The target was a DUF3601 domain-containing protein from a Chitinophagaceae bacterium.

Target sequence: MTLQEFSLLPESDKATFVWSGKFQTYRNEEGFTIMLYKVEDFYVEVYYETNTNKRIAFIPIDKARRAELYFEFILN

Starting nanobody, numbered sequentially along the chain: QVQLVETGGGLVQAGGSLRLSCAASGRTSSIKHMAWFRQAPGTEREFVALIIENGLAAYADSVKGRFVISRDNDKNMAYLQMNSLKSEDTAIYYCGADLRPGVNIDYLVKQYDYWGQGTQVTVSS

Predicted starting complex, target first:
Amino acid sequence: MTLQEFSLLPESDKATFVWSGKFQTYRNEEGFTIMLYKVEDFYVEVYYETNTNKRIAFIPIDKARRAELYFEFILN
Amino acid sequence: QVQLVETGGGLVQAGGSLRLSCAASGRTSSIKHMAWFRQAPGTEREFVALIIENGLAAYADSVKGRFVISRDNDKNMAYLQMNSLKSEDTAIYYCGADLRPGVNIDYLVKQYDYWGQGTQVTVSS
């Protein structure tokens, strides 16, 4: 499955696919806790609202974008 | 300073269940996440599960679907419910705490500054 194909899945299918993925790390943004999973040849950020833990979105990212967003964690 | 104490280890038959507890004391309000690791003889300490201060959890592939991490913020406790235990789960289980947000899963052991003494889990066939 490609990143583009993932983007077109229903939310329930996205959740099932990410469950098979490998947890990498998490990060915080204002109001969000973001869990990063590796899924085949790409990554998925799962956004949660920090105060409620409500799952808000599945955002697929490629390797280059992952390196940009998580630069501090990769180097350490 | 943070102190961590693991309890709940023991001998259990394969297919059985066991619940580990980790009690944190000291500057517990500074803890960003807590984690369980395990180490079998002759191996490196490996990641099992983590729980973030807001309650979100993540798991190693080898335990996914069998283990559940949880926490009690009022008591400064983290728990690891281990179900469907296998002989491969035999290890010393360590609780760790980290005061930094975010983790690098490939370097988790070096990232944690606070560890408990460990509790032995032995799964008999």
């Amino acid at each position: 499955m490609t990143l583009q194909e993932f983007s077109l899945l229903p939310e329930s299918d996205k959740a099932t696919f990410v469950w098979s993925g490998k947890f990498q790390t998490y990060r915080n943004e204002e109001g969000f806790t973001i869990m990063l999973y590796k899924v085949e040849d790409f990554y998925v950020e799962v956004y949660y609202e920090t105060n409620t833990n409500k799952r808000i979105a599945f955002i697929p990212i490629d390797k280059a974008r992952r390196a940009e967003l998580y630069f501090e964690f990769i180097l350490n | 300073q943070v102190q961590l104490v693991e309890t709940g280890g023991g001998l259990v038959q394969a297919g059985g269940s066991l619940r580990l507890s980790c009690a944190a004391s000291g500057r517990t309000s500074s803890i960003k996440h807590m984690a369980w690791f395990r180490q079998a003889p002759g191996t490196e300490r490996e990641f099992v599960a983590l729980i973030i201060e807001n309650g979100l959890a993540a798991y190693a592939d080898s335990v996914k679907g069998r283990f559940v991490i949880s926490r009690d913020n009022d008591k400064n406790m983290a728990y690891l419910q281990m179900n469907s235990l296998k002989s491969e789960d035999t290890a010393i289980y360590y609780c760790g705490a980290d005061l930094r947000p975010g983790v690098n899963i490939d370097y988790l052991v070096k990232q944690y500054d606070y560890w408990g003494q460990g509790t032995q889990v032995t799964v008999s066939s």

All structures and binding effects described here were computed, and none was measured.

## Mutant 1: L99V/Y112M

Relative to the starting design, L99V/Y112M was predicted to improve binding greatly. Neither CDR3 position touched the target steadily before or after, and the backbone hydrogen bond from binder Gly102 to target Tyr26 was lost, so the contacts did not explain the gain. Smaller side chains may have let the loop settle differently, although neither edit could be credited alone. This mutant became the baseline.

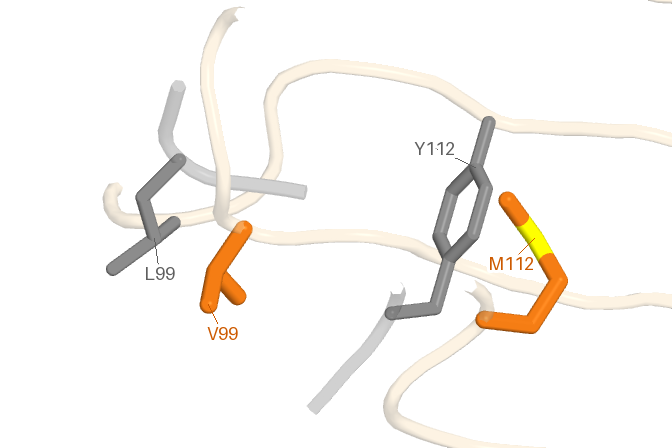
L99V/Y112M, with no target residue near enough to draw; close-ups show old side chains in gray, new ones in orange and target residues in blue. Here and below, any dashes link polar atoms that lie close in one sampled model; the text counts only contacts that most of the models share.

## Mutant 2: N104G

N104G left predicted binding essentially unchanged. In CDR3, Asn104 had only grazed target Gln24 and Ile74, and glycine grazed Thr25. Binder Asp106 lost its salt bridge to target Lys22 and Val103 its contact with Tyr26, while the binder gained packing on Phe23, Tyr26 and Met35. These changes may have offset one another, and the baseline was retained.

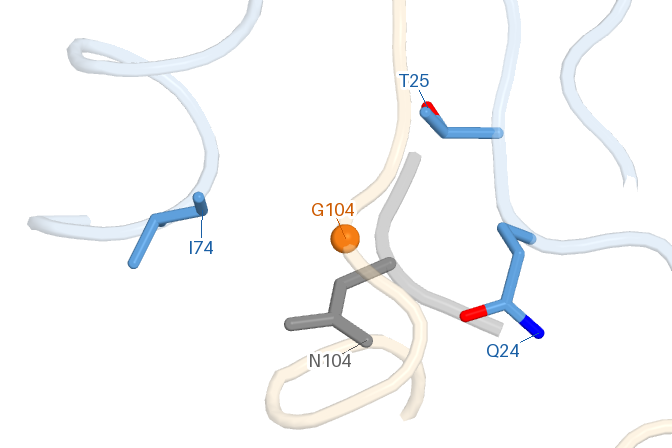
N104G with target Gln24, Thr25 and Ile74.

## Mutant 3: L50I/G55S

The CDR2 pair L50I/G55S was predicted to impair binding and was discarded. Isoleucine lay against target Phe23 as leucine had, and serine, like glycine, scarcely reached target Asn53. The contacts therefore offered no explanation. Either branching near the backbone at position 50 or the loss of glycine's flexibility could have been responsible.

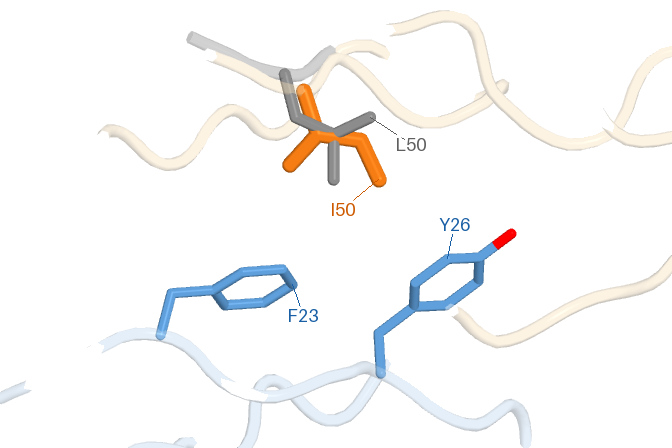
L50I beside target Phe23 and Tyr26.

## Mutant 4: L56K

A large impairment of binding was predicted for L56K. In the baseline, Leu56 of CDR2 nestled among target Thr33, Met35, Tyr48 and Asn53, whereas the mutant could not be placed reliably on the target. Lysine presumably suited this partly hydrophobic site poorly, since burying its charge would cost favorable interactions with water. Leucine was kept.

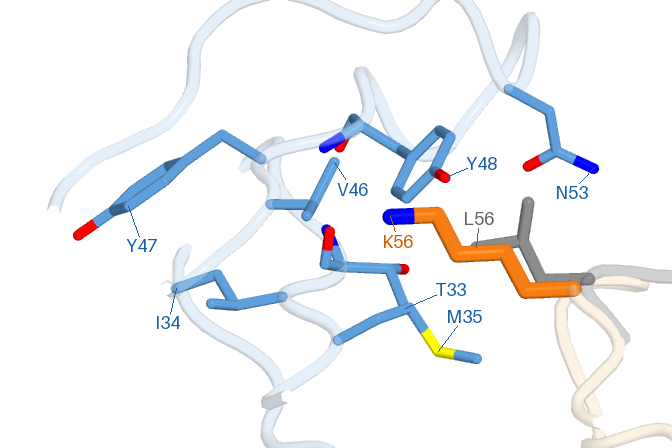
L56K laid onto the baseline pose, with target residues including Thr33, Met35, Tyr48 and Asn53.

## Mutant 5: I52V

I52V was predicted to have no appreciable effect on binding. The shorter CDR2 side chain kept isoleucine's contact with target Tyr26 and also met Met35. Binder Asn54 and Gly102 gained hydrogen bonds to target Thr50 and Tyr26, respectively, while Leu50 lost its packing on Phe23. The site apparently accepted either branched hydrophobic residue, and the baseline stood.

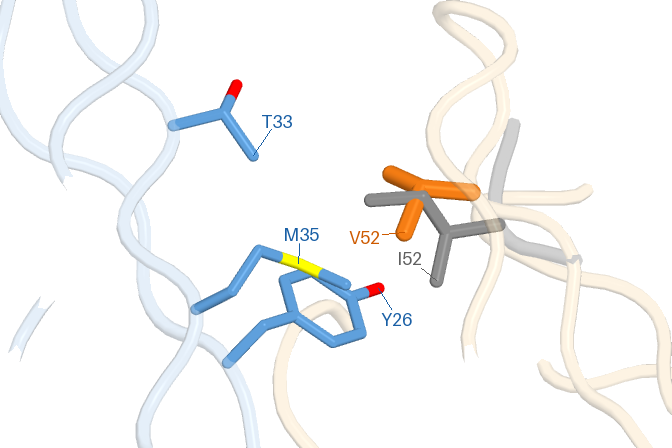
I52V with target Tyr26, Thr33 and Met35.

## Mutant 6: H33E/I105L

Together, the edits H33E/I105L were predicted to impair binding severely, and neither was kept. Glu33 in CDR1 preserved histidine's hydrogen bond and packing with target Tyr26. Leu105 in CDR3 likewise retained contact with target Phe23 and Gln24, including the backbone-to-backbone hydrogen bond with the latter, and binder Gly102 regained its bond to Tyr26. These contacts did not account for the loss, which might have reflected a partly buried carboxylate or leucine's different shape.

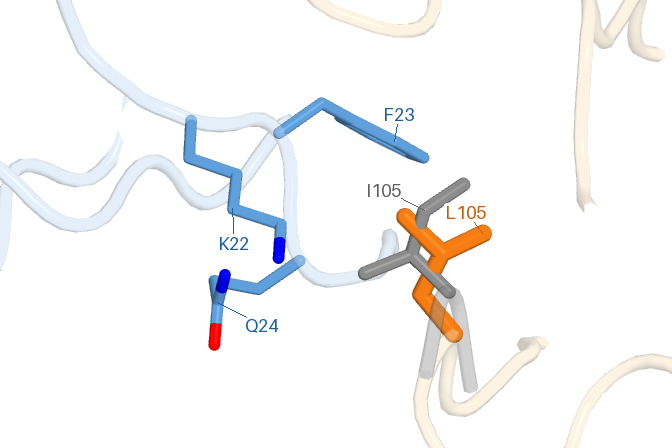
I105L beside target Lys22, Phe23 and Gln24.

## Mutant 7: Y107N

Y107N was predicted to improve binding. Tyr107 in CDR3 had made no lasting contact with the target, whereas asparagine formed a hydrogen bond to the backbone of target Asn76, the last residue of the modelled chain. A compact amide is well suited to pairing with exposed backbone groups, and this bond plausibly supplied the gain. The edit joined the baseline.

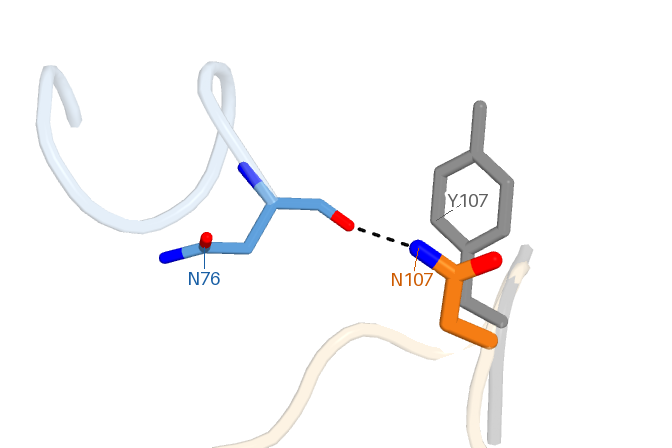
Y107N with target Asn76.

## Mutant 8: G102S

With G102S, binding was predicted to improve. Gly102 in CDR3 had only brushed target Tyr26, but serine formed hydrogen bonds to Thr25 and to the Tyr26 backbone. Alongside it, binder Pro101 gained a backbone hydrogen bond to Tyr26, and Val103 gained packing on Phe23. The small hydroxyl side chain probably helped fasten the loop along this target strand, with reduced flexibility perhaps contributing. The edit was carried forward.

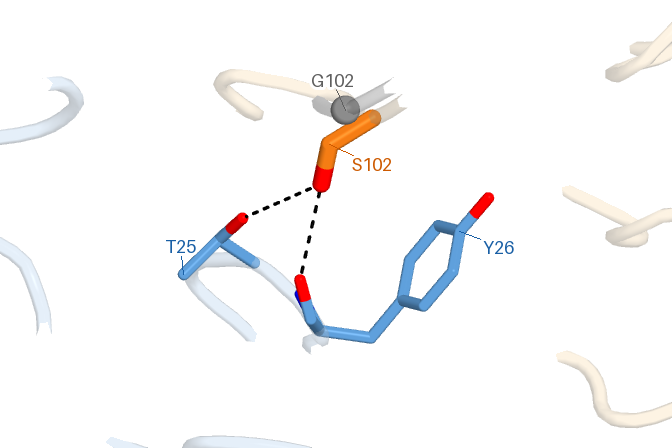
G102S with target Thr25 and Tyr26.

## Mutant 9: Y59T

The prediction for Y59T was impaired binding, so the baseline kept tyrosine. Tyr59 in CDR2 had rested against Trp19 in a target helix, whereas threonine made no persistent contact. The bond from binder Pro101 to target Tyr26 also disappeared. The large ring may have mattered, though it could have been supporting the nanobody's own structure as much as touching the target.

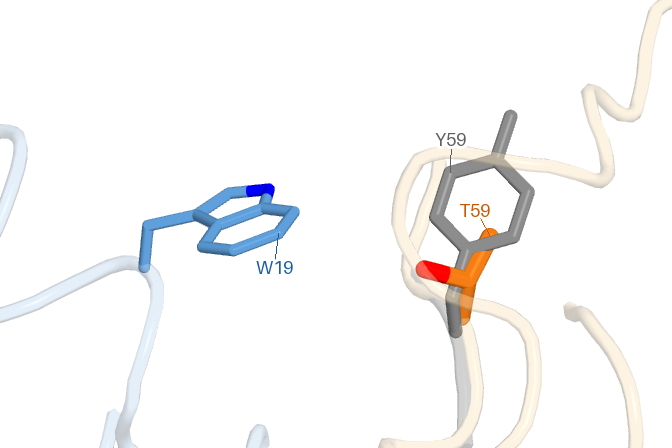
Y59T beside target Trp19.

## Mutant 10: L56I/N104Q

L56I/N104Q was predicted to impair binding markedly and was set aside. Ile56 touched the same target residues as leucine: Thr33, Met35, Tyr48 and Asn53. In CDR3, Asn104 by now lay against target Phe73, and glutamine kept that contact while adding a hydrogen bond to its backbone. The contacts thus left the loss unexplained. A poorer fit of β-branched isoleucine was plausible, but could not be separated from the effect of the longer amide.

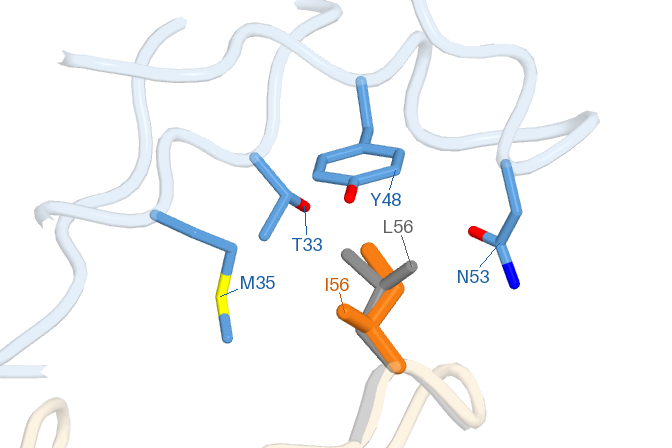
L56I among target Thr33, Met35, Tyr48 and Asn53.

## Mutant 11: L50A

Binding was predicted to be greatly impaired by L50A. Leu50 in CDR2 had covered part of target Phe23, and with alanine no dependable arrangement of the complex emerged. A methyl group was probably too short to reach the ring, leaving a gap in the hydrophobic packing. The baseline was unchanged.

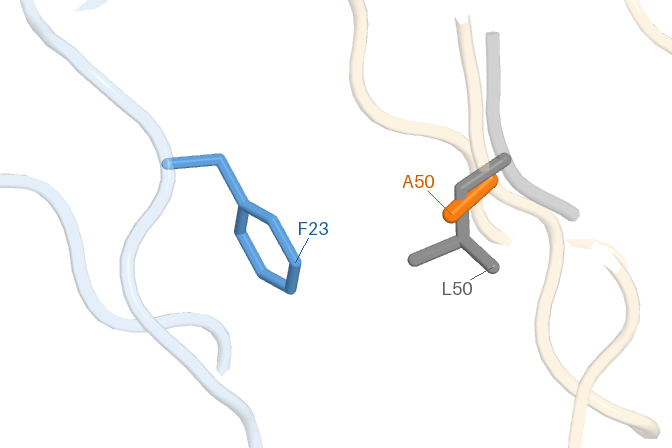
L50A with target Phe23.

## Mutant 12: G55D

G55D was predicted to impair binding and was not adopted. Aspartate, like glycine, made only glancing contact with target Asn53, while binder Pro101 lost its bond to Tyr26. Local contacts explained little. Glycine may allow a CDR2 turn that other residues strain, which would also fit the earlier double mutant containing G55S.

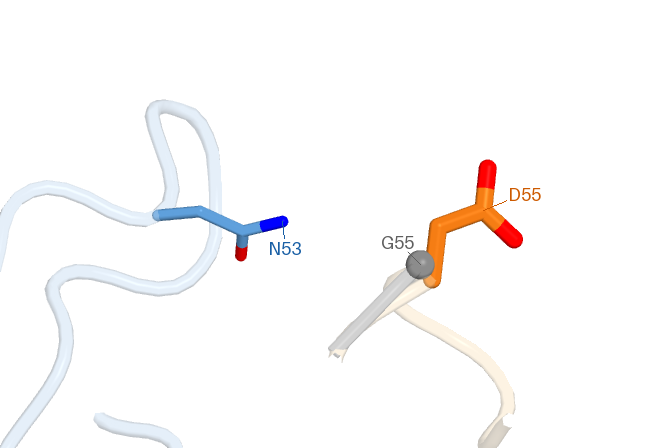
G55D near target Asn53.

## Mutant 13: I105D

For I105D, the predicted impairment of binding was large. Ile105 in CDR3 had packed against target Phe23 and Gln24 and paired with the Gln24 backbone. Aspartate instead formed a salt bridge with target Arg66, and the nanobody shifted position. The hydrogen bonds from binder Pro101 and Ser102 to the target strand were lost. The salt bridge and new packing on Phe23 and Tyr26 apparently could not replace a hydrophobic anchor and its neighboring bonds, so isoleucine stayed.

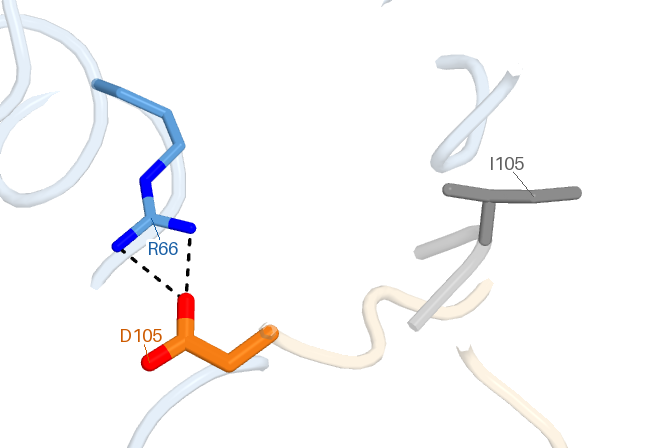
I105D with target Arg66, the baseline binder being laid onto the new pose.

## Mutant 14: Y59F

Predicted binding was about the same with Y59F, and the baseline remained. Like threonine, phenylalanine lost steady contact with target Trp19, and binder Pro101 again lost its bond to Tyr26, although Val103 gained packing on Thr25. Those shared losses were therefore unlikely to explain the Y59T result by themselves. The comparison suggested that the aromatic ring was useful and its hydroxyl dispensable.

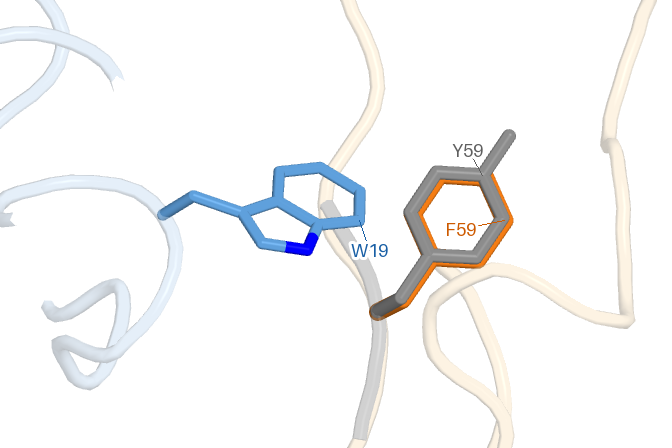
Y59F beside target Trp19.

## Mutant 15: L56F/V103S

L56F/V103S was predicted to impair binding substantially and was discarded. In the baseline, Leu56 occupied its site by target Met35 and Tyr48, while Val103 in CDR3 lay against Phe23 and Tyr26 and made a backbone hydrogen bond to Thr25. The mutant yielded no reliable binding arrangement. Phenylalanine may have crowded the first site, or serine may have removed needed hydrophobic surface from the second.

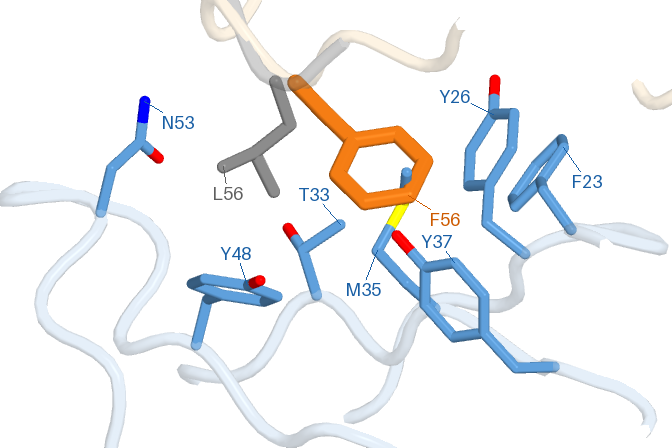
L56F laid onto the baseline pose, with target residues including Phe23, Tyr26, Met35 and Tyr48.

## Mutant 16: A58E

Impaired binding was predicted for A58E, which was not kept. Ala58 in CDR2 had touched target Phe23. Glutamate retained that contact, reached Met35 and Tyr37, and formed a hydrogen bond to Tyr37. One bond probably failed to repay the cost of drawing a carboxylate out of water onto this largely hydrophobic surface.

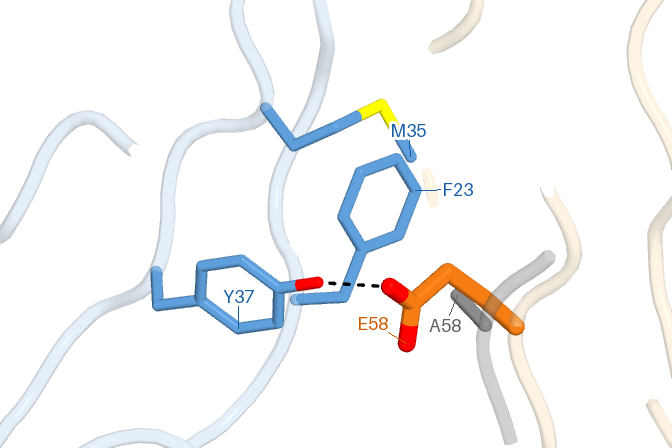
A58E with target Phe23, Met35 and Tyr37.

## The resulting design and the target's preferences

The best design carried L99V/G102S/Y107N/Y112M. It had a confidently modelled interface and was predicted to bind far better than the starting nanobody.

Final sequence: QVQLVETGGGLVQAGGSLRLSCAASGRTSSIKHMAWFRQAPGTEREFVALIIENGLAAYADSVKGRFVISRDNDKNMAYLQMNSLKSEDTAIYYCGADVRPSVNIDNLVKQMDYWGQGTQVTVSS

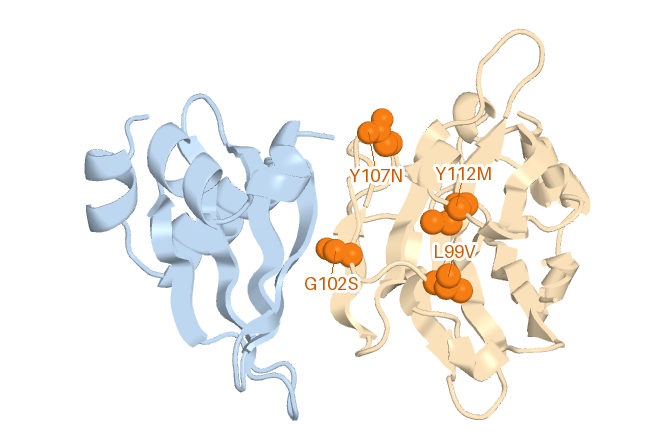
The whole final complex, with the target in pale blue, the binder in pale orange and side chains differing from the start as orange spheres.

The predictions favored hydrophobic coverage of the target's strands. Binder Leu50, Ala58, Val103 and Ile105 gathered on target Phe23, while His33, Val103 and isoleucine or valine at position 52 met Tyr26. Leucine was preferred at position 56, by target Met35 and Tyr48, although only lysine was tested there alone.

Around this core, small polar residues were favored where they could form hydrogen bonds, as binder Ser102 did with target Thr25 and Tyr26, and Asn107 with the Asn76 backbone. Binder Asn54 bonded to Thr33 and Asn53, Lys64 to the backbone of Trp19 and Gly21, and Asp106 paired with Lys22, though these positions were never varied. The predictions also favored glycine at binder position 55, an aromatic ring at 59, and the Val99 and Met112 pair, which made no steady target contact.

They disfavored charge at binder positions 56, 58 and 105 and truncation of Leu50. An added hydrogen bond or salt bridge did not improve predicted binding when it brought a charge into the hydrophobic core or displaced existing packing.